Researcher: The target is an SCP2 domain-containing protein: MSDFDPTNFANVGPKEFAQLVKSTPDDKLAEVMSGDLRGKILSEVFNRMPTLFRADRAGSTNAVIHWNITGRADGGTDTYEIVIENGTCTVSETPTRDPKLSLTMGPVEFLKIVSGGGNPVMMFMTGKLKAKGDLGLAANIANLFDIPKA

The starting minibinder is: MNKDVLEIVRLFEEISEGDEEFLRSIRKALKRGPPAYDNVILVILMKAKEKGEKELYERLVEVAERYLRQ

Modelled complex:
Amino acid sequence: MSDFDPTNFANVGPKEFAQLVKSTPDDKLAEVMSGDLRGKILSEVFNRMPTLFRADRAGSTNAVIHWNITGRADGGTDTYEIVIENGTCTVSETPTRDPKLSLTMGPVEFLKIVSGGGNPVMMFMTGKLKAKGDLGLAANIANLFDIPKA
Amino acid sequence: MNKDVLEIVRLFEEISEGDEEFLRSIRKALKRGPPAYDNVILVILMKAKEKGEKELYERLVEVAERYLRQ
């Protein structure tokens, strides 16, 4: 009998987070991300991304990337802005700039992608992942982050 | 290079007039080897769909599904 405590999603480090996502059924992930912890979980995951950023791989990359995470309880979408400029990476929860690349996905897909446990090709082919903008940038952007694996 | 990845790239190249910047980005990504292959497939599928290339997209999906099964 497993002891499911959704507050662990907001209170563990990146490796433990990836393991937790991998061991949690999709319907439970969806429940967590439609509830009161969604905001804290998204903020924790996105604010961790600059620490995963590989400046040594960034070259001359300058990009504004929007991540649109659907499935709020009110039917809305949360947008996080990642800015890569001059070898740095910053995150904002209040997007103000025009994106070079805009990604749209549900909360379960997001958790899996950032945990290294999902298959983005399958997500796209089944309509669960959408992108608009500079797809050549998208081809190379994943190399700039050290995504932890479970 | 994996033969299915090569096929996906070749199929897209057949209709890639006007996509030279995108293709440069794909070739850059492919230099990283197998860890980049899923993402290359992904963005080629996205690009084919964006361009409205329905027949190409359906063919690319078939090859991508074959790749993912292995």

Modeller: All structures, and the effect of every change, are computed predictions rather than measurements.

Researcher: The first candidate is M46E. The binder's Met46, in helix 3, lies against target Phe124, Leu129, Ala131 and Leu135. What happens?

Modeller: It is predicted to bind far better and becomes the current lead. Glu46 keeps those contacts except Leu129, while binder Asp38 gains target Pro120 and Val121. A polar tip may suit the strand around Ala131, though the contacts don't explain so large a gain.

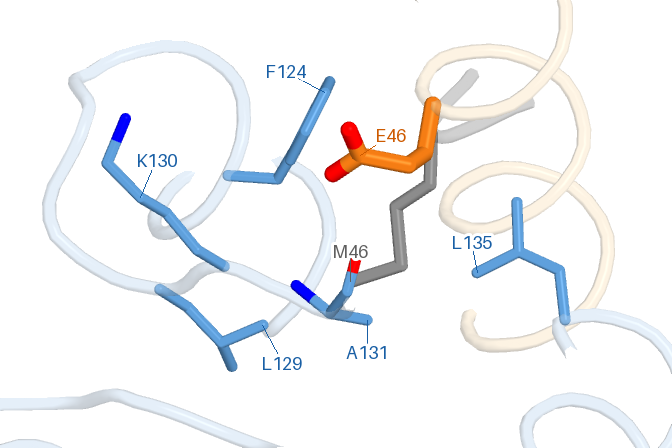
M46E, with the old side chain gray, the new one orange, and target residues including Phe124, Ala131 and Leu135 blue. The close-ups each come from a single predicted structure, whose polar contacts are dashed; the text goes by what most predictions agree on, which may be fewer bonds.

Researcher: And S25F/E46M? Binder Ser25, in helix 2, touches target Gly136 and makes a backbone hydrogen bond to Asn140; Glu46 sits as just described.

Modeller: Predicted binding is far worse. Phe25 keeps serine's contacts and Met46 regains Leu129, but binder Asp38 loses its new partners. Restoring methionine plausibly undoes the earlier gain, although Phe25 may contribute.

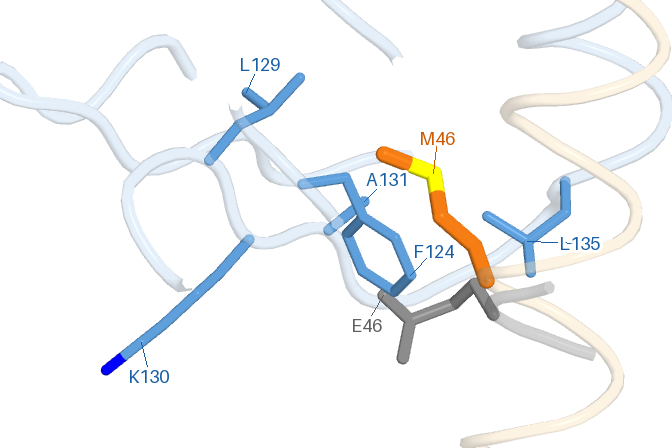
E46M beside target Phe124, Leu129, Ala131 and Leu135.

Researcher: What about P35K/V43A in helix 3? Pro35 has no steady target contact, and Val43 meets target Leu135, Ala138 and Ala139.

Modeller: This pair is predicted to bind better and joins the current lead. Lys35 grazes target Ala142, while Ala43 keeps Leu135 and Ala139. A smaller side chain may let the helices settle together, but neither change is isolated.

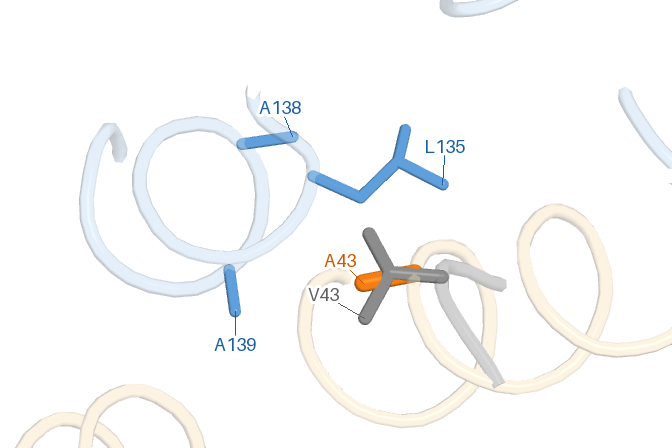
V43A facing target Leu135, Ala138 and Ala139.

Researcher: Next is E46N/E50R. Binder Glu46 touches target Phe124, Ala131 and Leu135, and Glu50, a turn along, only brushes Leu135.

Modeller: The prediction is about the same, so the current lead stays. Asn46 hydrogen-bonds to Ala131's backbone and Arg50 makes only glancing contacts. This hints that polarity matters more than negative charge at position 46.

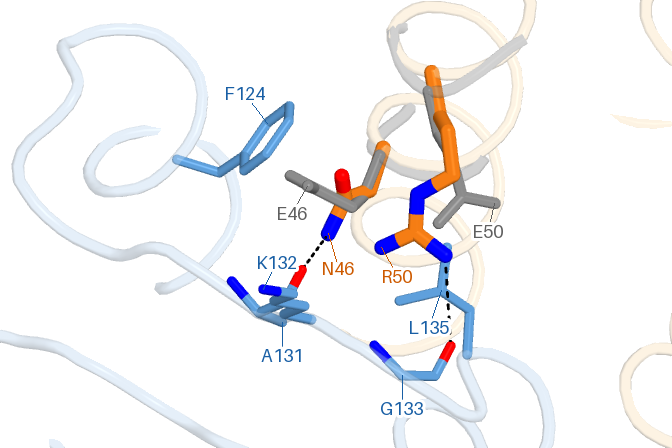
E46N/E50R near target Phe124, Ala131, Lys132 and Leu135.

Researcher: How does I26L/A29L fare? In helix 2, Ile26 skims target Ala139, while Ala29 rests on Ala139 and Asn140, with a backbone hydrogen bond to the latter.

Modeller: It is expected to bind much worse. Leu29 still touches both, but binder positions 25 and 29 lose their backbone bonds to Asn140. Extra bulk at 29 may prop the helix away, though Leu26 could share the blame.

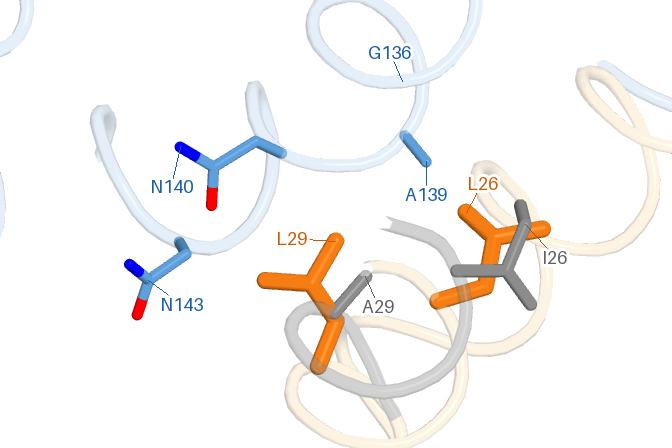
I26L/A29L opposite target Gly136, Ala139 and Asn140.

Researcher: Consider F22A/E65F. Phe22 in helix 2 covers target Leu135 and Gly136; Glu65 in helix 4 touches target Met125.

Modeller: Modelled binding is far worse. Phe65 adds target Met122, but Ala22 hardly reaches Leu135, and binder Ser25 loses its contacts. Removing the ring probably loosens helix 2, though Phe65's effect can't be separated.

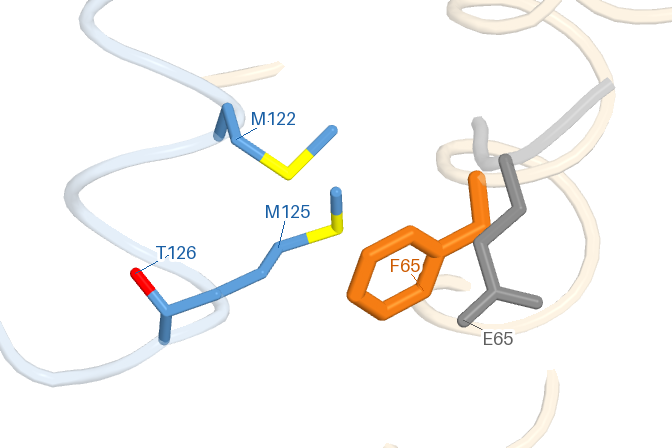
E65F beside target Met122, Met125 and Thr126.

Researcher: What of R32K alone? Arg32, in helix 2, leans on target Asn143.

Modeller: Predicted binding is essentially unchanged, and arginine stays. Lys32 makes the same contact, so either long, positive side chain seems to serve.

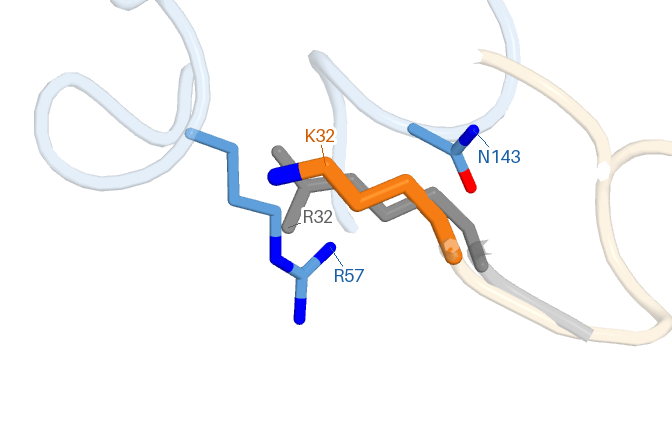
R32K near target Arg57 and Asn143.

Researcher: And L45F/Y57F? Leu45 in helix 3 touches target Phe124 and Met125, and the binder's Tyr57, in helix 4, also meets Phe124.

Modeller: That candidate is predicted to bind far worse. Both new rings touch Phe124, but position 45 loses Met125 and binder Leu42 loses target Pro120. A rigid ring may fit poorly at 45, although the changes come together.

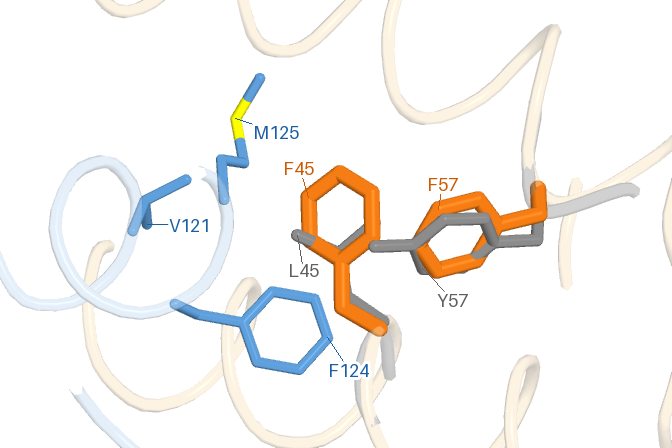
L45F/Y57F around target Val121, Phe124 and Met125.

Researcher: Then comes A29L/Y57I, with Ala29 against target Ala139 and Asn140, and binder Tyr57 against target Phe124.

Modeller: It comes out far worse in the prediction. No reliable pose emerges, so there are no new contacts to read. Crowding at 29 would fit both Leu29 candidates, but remains a guess.

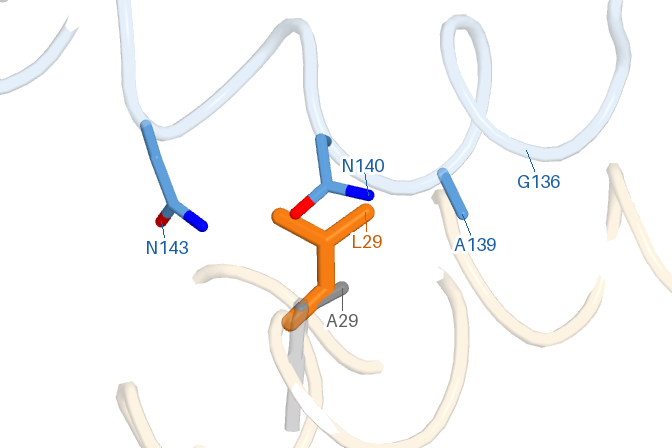
A29L laid onto the earlier design's pose, near target Ala139 and Asn140.

Researcher: What does E46M do by itself, replacing the glutamate against target Phe124, Ala131 and Leu135?

Modeller: Binding is predicted to be far worse. The binder shifts, putting Met46 against target Pro120, Val121, Phe124 and Ala139. Glutamate may help specify one placement, whereas oily methionine can settle on other patches.

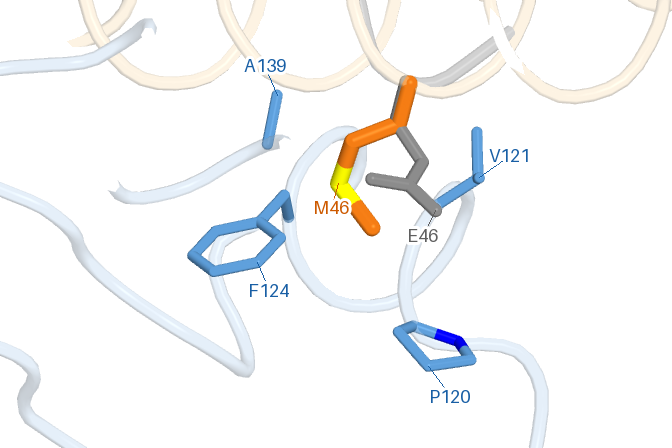
E46M with the old binder laid onto the new pose, near target Pro120, Val121, Phe124 and Ala139.

Researcher: How about D38V/K47H in helix 3? Asp38 hydrogen-bonds to target Asn119 and touches Pro120 and Val121; Lys47 lies along target Leu135.

Modeller: Much worse binding is predicted, and the binder's placement is uncertain. Valine's side chain cannot hydrogen-bond and histidine lacks lysine's reach, so either could be responsible.

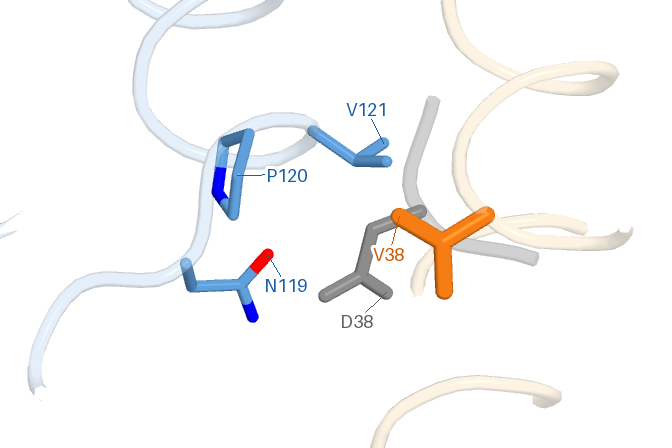
D38V by target Asn119, Pro120 and Val121.

Researcher: And K28Y? Lys28, in helix 2, only grazes target Asn140.

Modeller: The prediction is level with the current lead, which stays. Tyr28 merely skims target Arg57, Asn140 and Asn143, probably too peripheral for the ring to be buried.

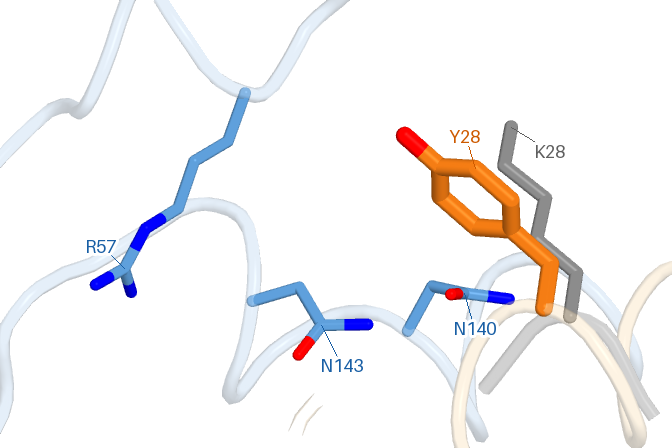
K28Y near target Arg57, Asn140 and Asn143.

Researcher: What about K35V, where Lys35 lightly touches target Ala142?

Modeller: Expected binding hardly moves, and lysine is retained. Val35 just reaches target Ala142 and Asn143, suggesting that this position contributes little in this design.

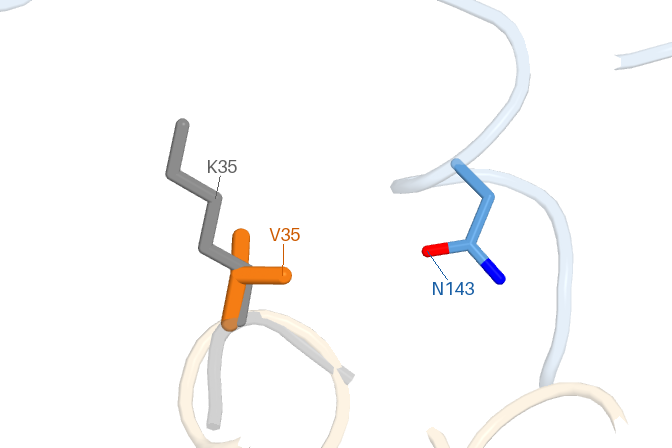
K35V beside target Asn143.

Researcher: Next is N39F/Y57F. Asn39, in helix 3, touches target Ala139, and binder Tyr57 meets target Phe124.

Modeller: The candidate is predicted to bind better and becomes the current lead. Phe39 spans target Pro120, Ala139, Ile141 and Ala142, while Phe57 keeps Phe124. Filling that hydrophobic patch is the likely benefit, though neither change appears alone.

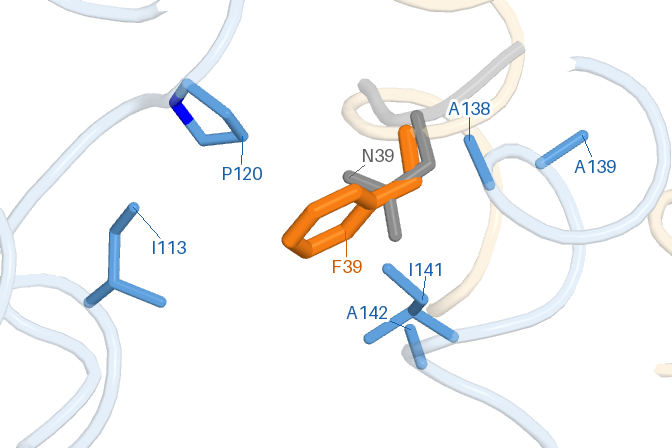
N39F among target Ile113, Pro120, Ala139, Ile141 and Ala142.

Researcher: And E46F? Glu46 still touches target Phe124, Ala131 and Leu135, and now hydrogen-bonds to Ala131's backbone.

Modeller: This is predicted to bind worse. Phe46 adds target Leu129 and Lys130 but gives up the hydrogen bond. Broader packing apparently doesn't make up for the polar interaction.

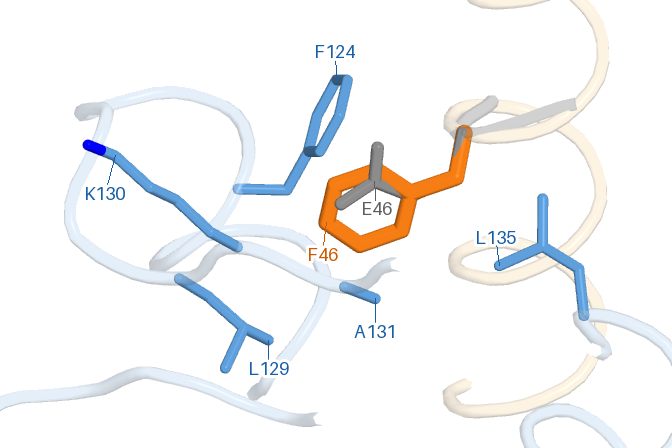
E46F against target Phe124, Leu129, Lys130, Ala131 and Leu135.

Researcher: What follows from F22S/S25Y? Phe22 covers target Leu135 and Gly136, while Ser25 meets target Gly136 and bonds through the backbone to Asn140.

Modeller: Computed binding is far worse. Ser22 scarcely reaches Leu135, Tyr25 keeps only Gly136, and binder Ala29 loses Ala139 and Asn140. Lost hydrophobic cover, added bulk or both may unseat helix 2.

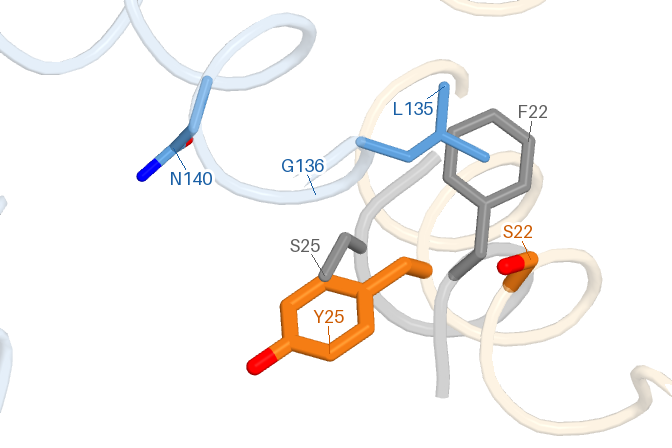
F22S/S25Y opposite target Leu135, Gly136 and Asn140.

Researcher: Consider K35M/A43Q. Lys35 now sits near the target's like-charged Arg57, forms a salt bridge with its Asp146 and hydrogen-bonds to its Ile147 backbone. Ala43 touches target Leu135 and Ala139.

Modeller: The pair is predicted to bind far worse, with no dependable pose. Methionine cannot make those polar bonds, and glutamine may crowd a tight, nonpolar spot; their shares are unknown.

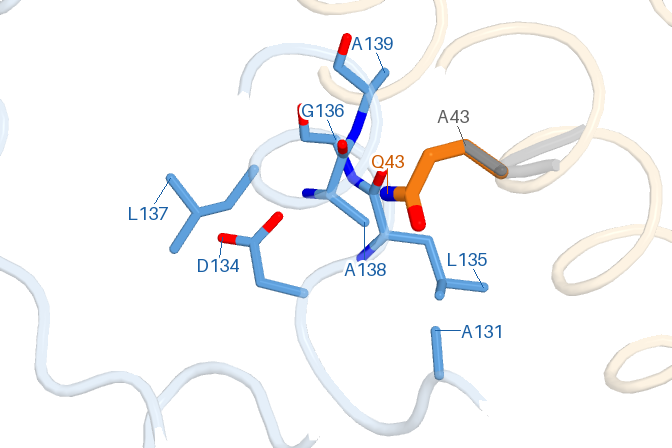
A43Q laid onto the earlier design's pose, near target Leu135, Ala138 and Ala139.

Researcher: And A43I/E46M? Ala43 rests on target Leu135 and Ala139; Glu46 touches target Phe124 and Leu135 and bonds to Ala131.

Modeller: Far worse binding is expected. Ile43 adds target Ala138 and Met46 adds Leu129, but the Ala131 bond disappears, as do helix 2's backbone bonds to target Asn140. That fits the other Met46 candidates, and bulk at 43 may add to the cost.

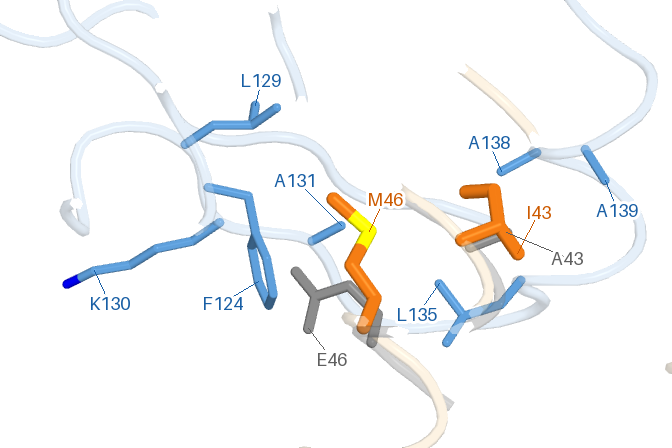
A43I/E46M beside target Phe124, Ala131, Leu135 and Ala139.

Researcher: What about F39P/K47E? Phe39 contacts target Pro120, Ala139, Ile141 and Ala142, and Lys47 lies on target Leu135.

Modeller: It is modelled to bind worse. Pro39 retains only Ala139, while Glu47 still touches Leu135. Uncovering the hydrophobic patch is a plausible cause, though the charge reversal may matter too.

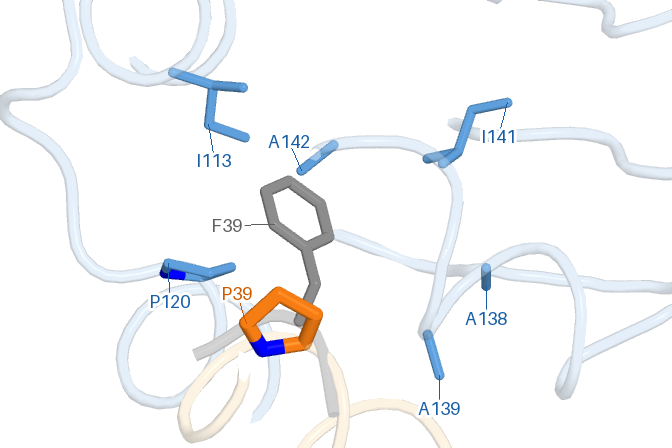
F39P near target Pro120, Ala139, Ile141 and Ala142.

Researcher: Which design is best overall?

Modeller: The one carrying P35K/N39F/V43A/M46E/Y57F, which has a confidently modelled interface and is predicted to bind far better than the start: MNKDVLEIVRLFEEISEGDEEFLRSIRKALKRGPKAYDFVILAILEKAKEKGEKELFERLVEVAERYLRQ

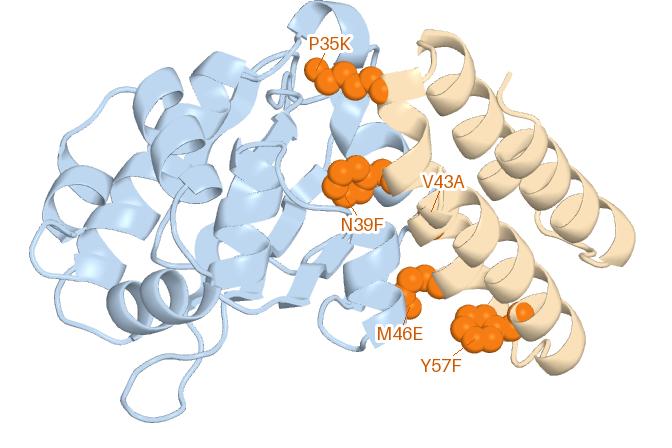
The final complex, with the target pale blue, the binder pale orange and the changed side chains as orange spheres.

Researcher: What does this target want from a binder?

Modeller: The clearest predicted preference is for a polar side chain at binder position 46, able to hydrogen-bond to the target's Ala131 backbone. Glutamate serves, and perhaps asparagine.

The rest relies mostly on paired changes. The predictions favor phenylalanine at 22 over target Leu135 and Gly136, and at 39 against target Pro120 and Ile141. They favor small residues at 25, 29 and 43, close against the target helix running from Leu135 to Asn143. Binder Leu45 and an aromatic ring at 57 meet target Phe124, while binder Asp38 and Lys35 supply polar links to target Asn119 and Asp146, respectively. Positions 28, 32 and 50 appear more tolerant, as does 35 before its salt bridge forms.

The predictions argue against methionine or phenylalanine at 46, bulk where the helices approach closely, and removing the rings at 22 or 39.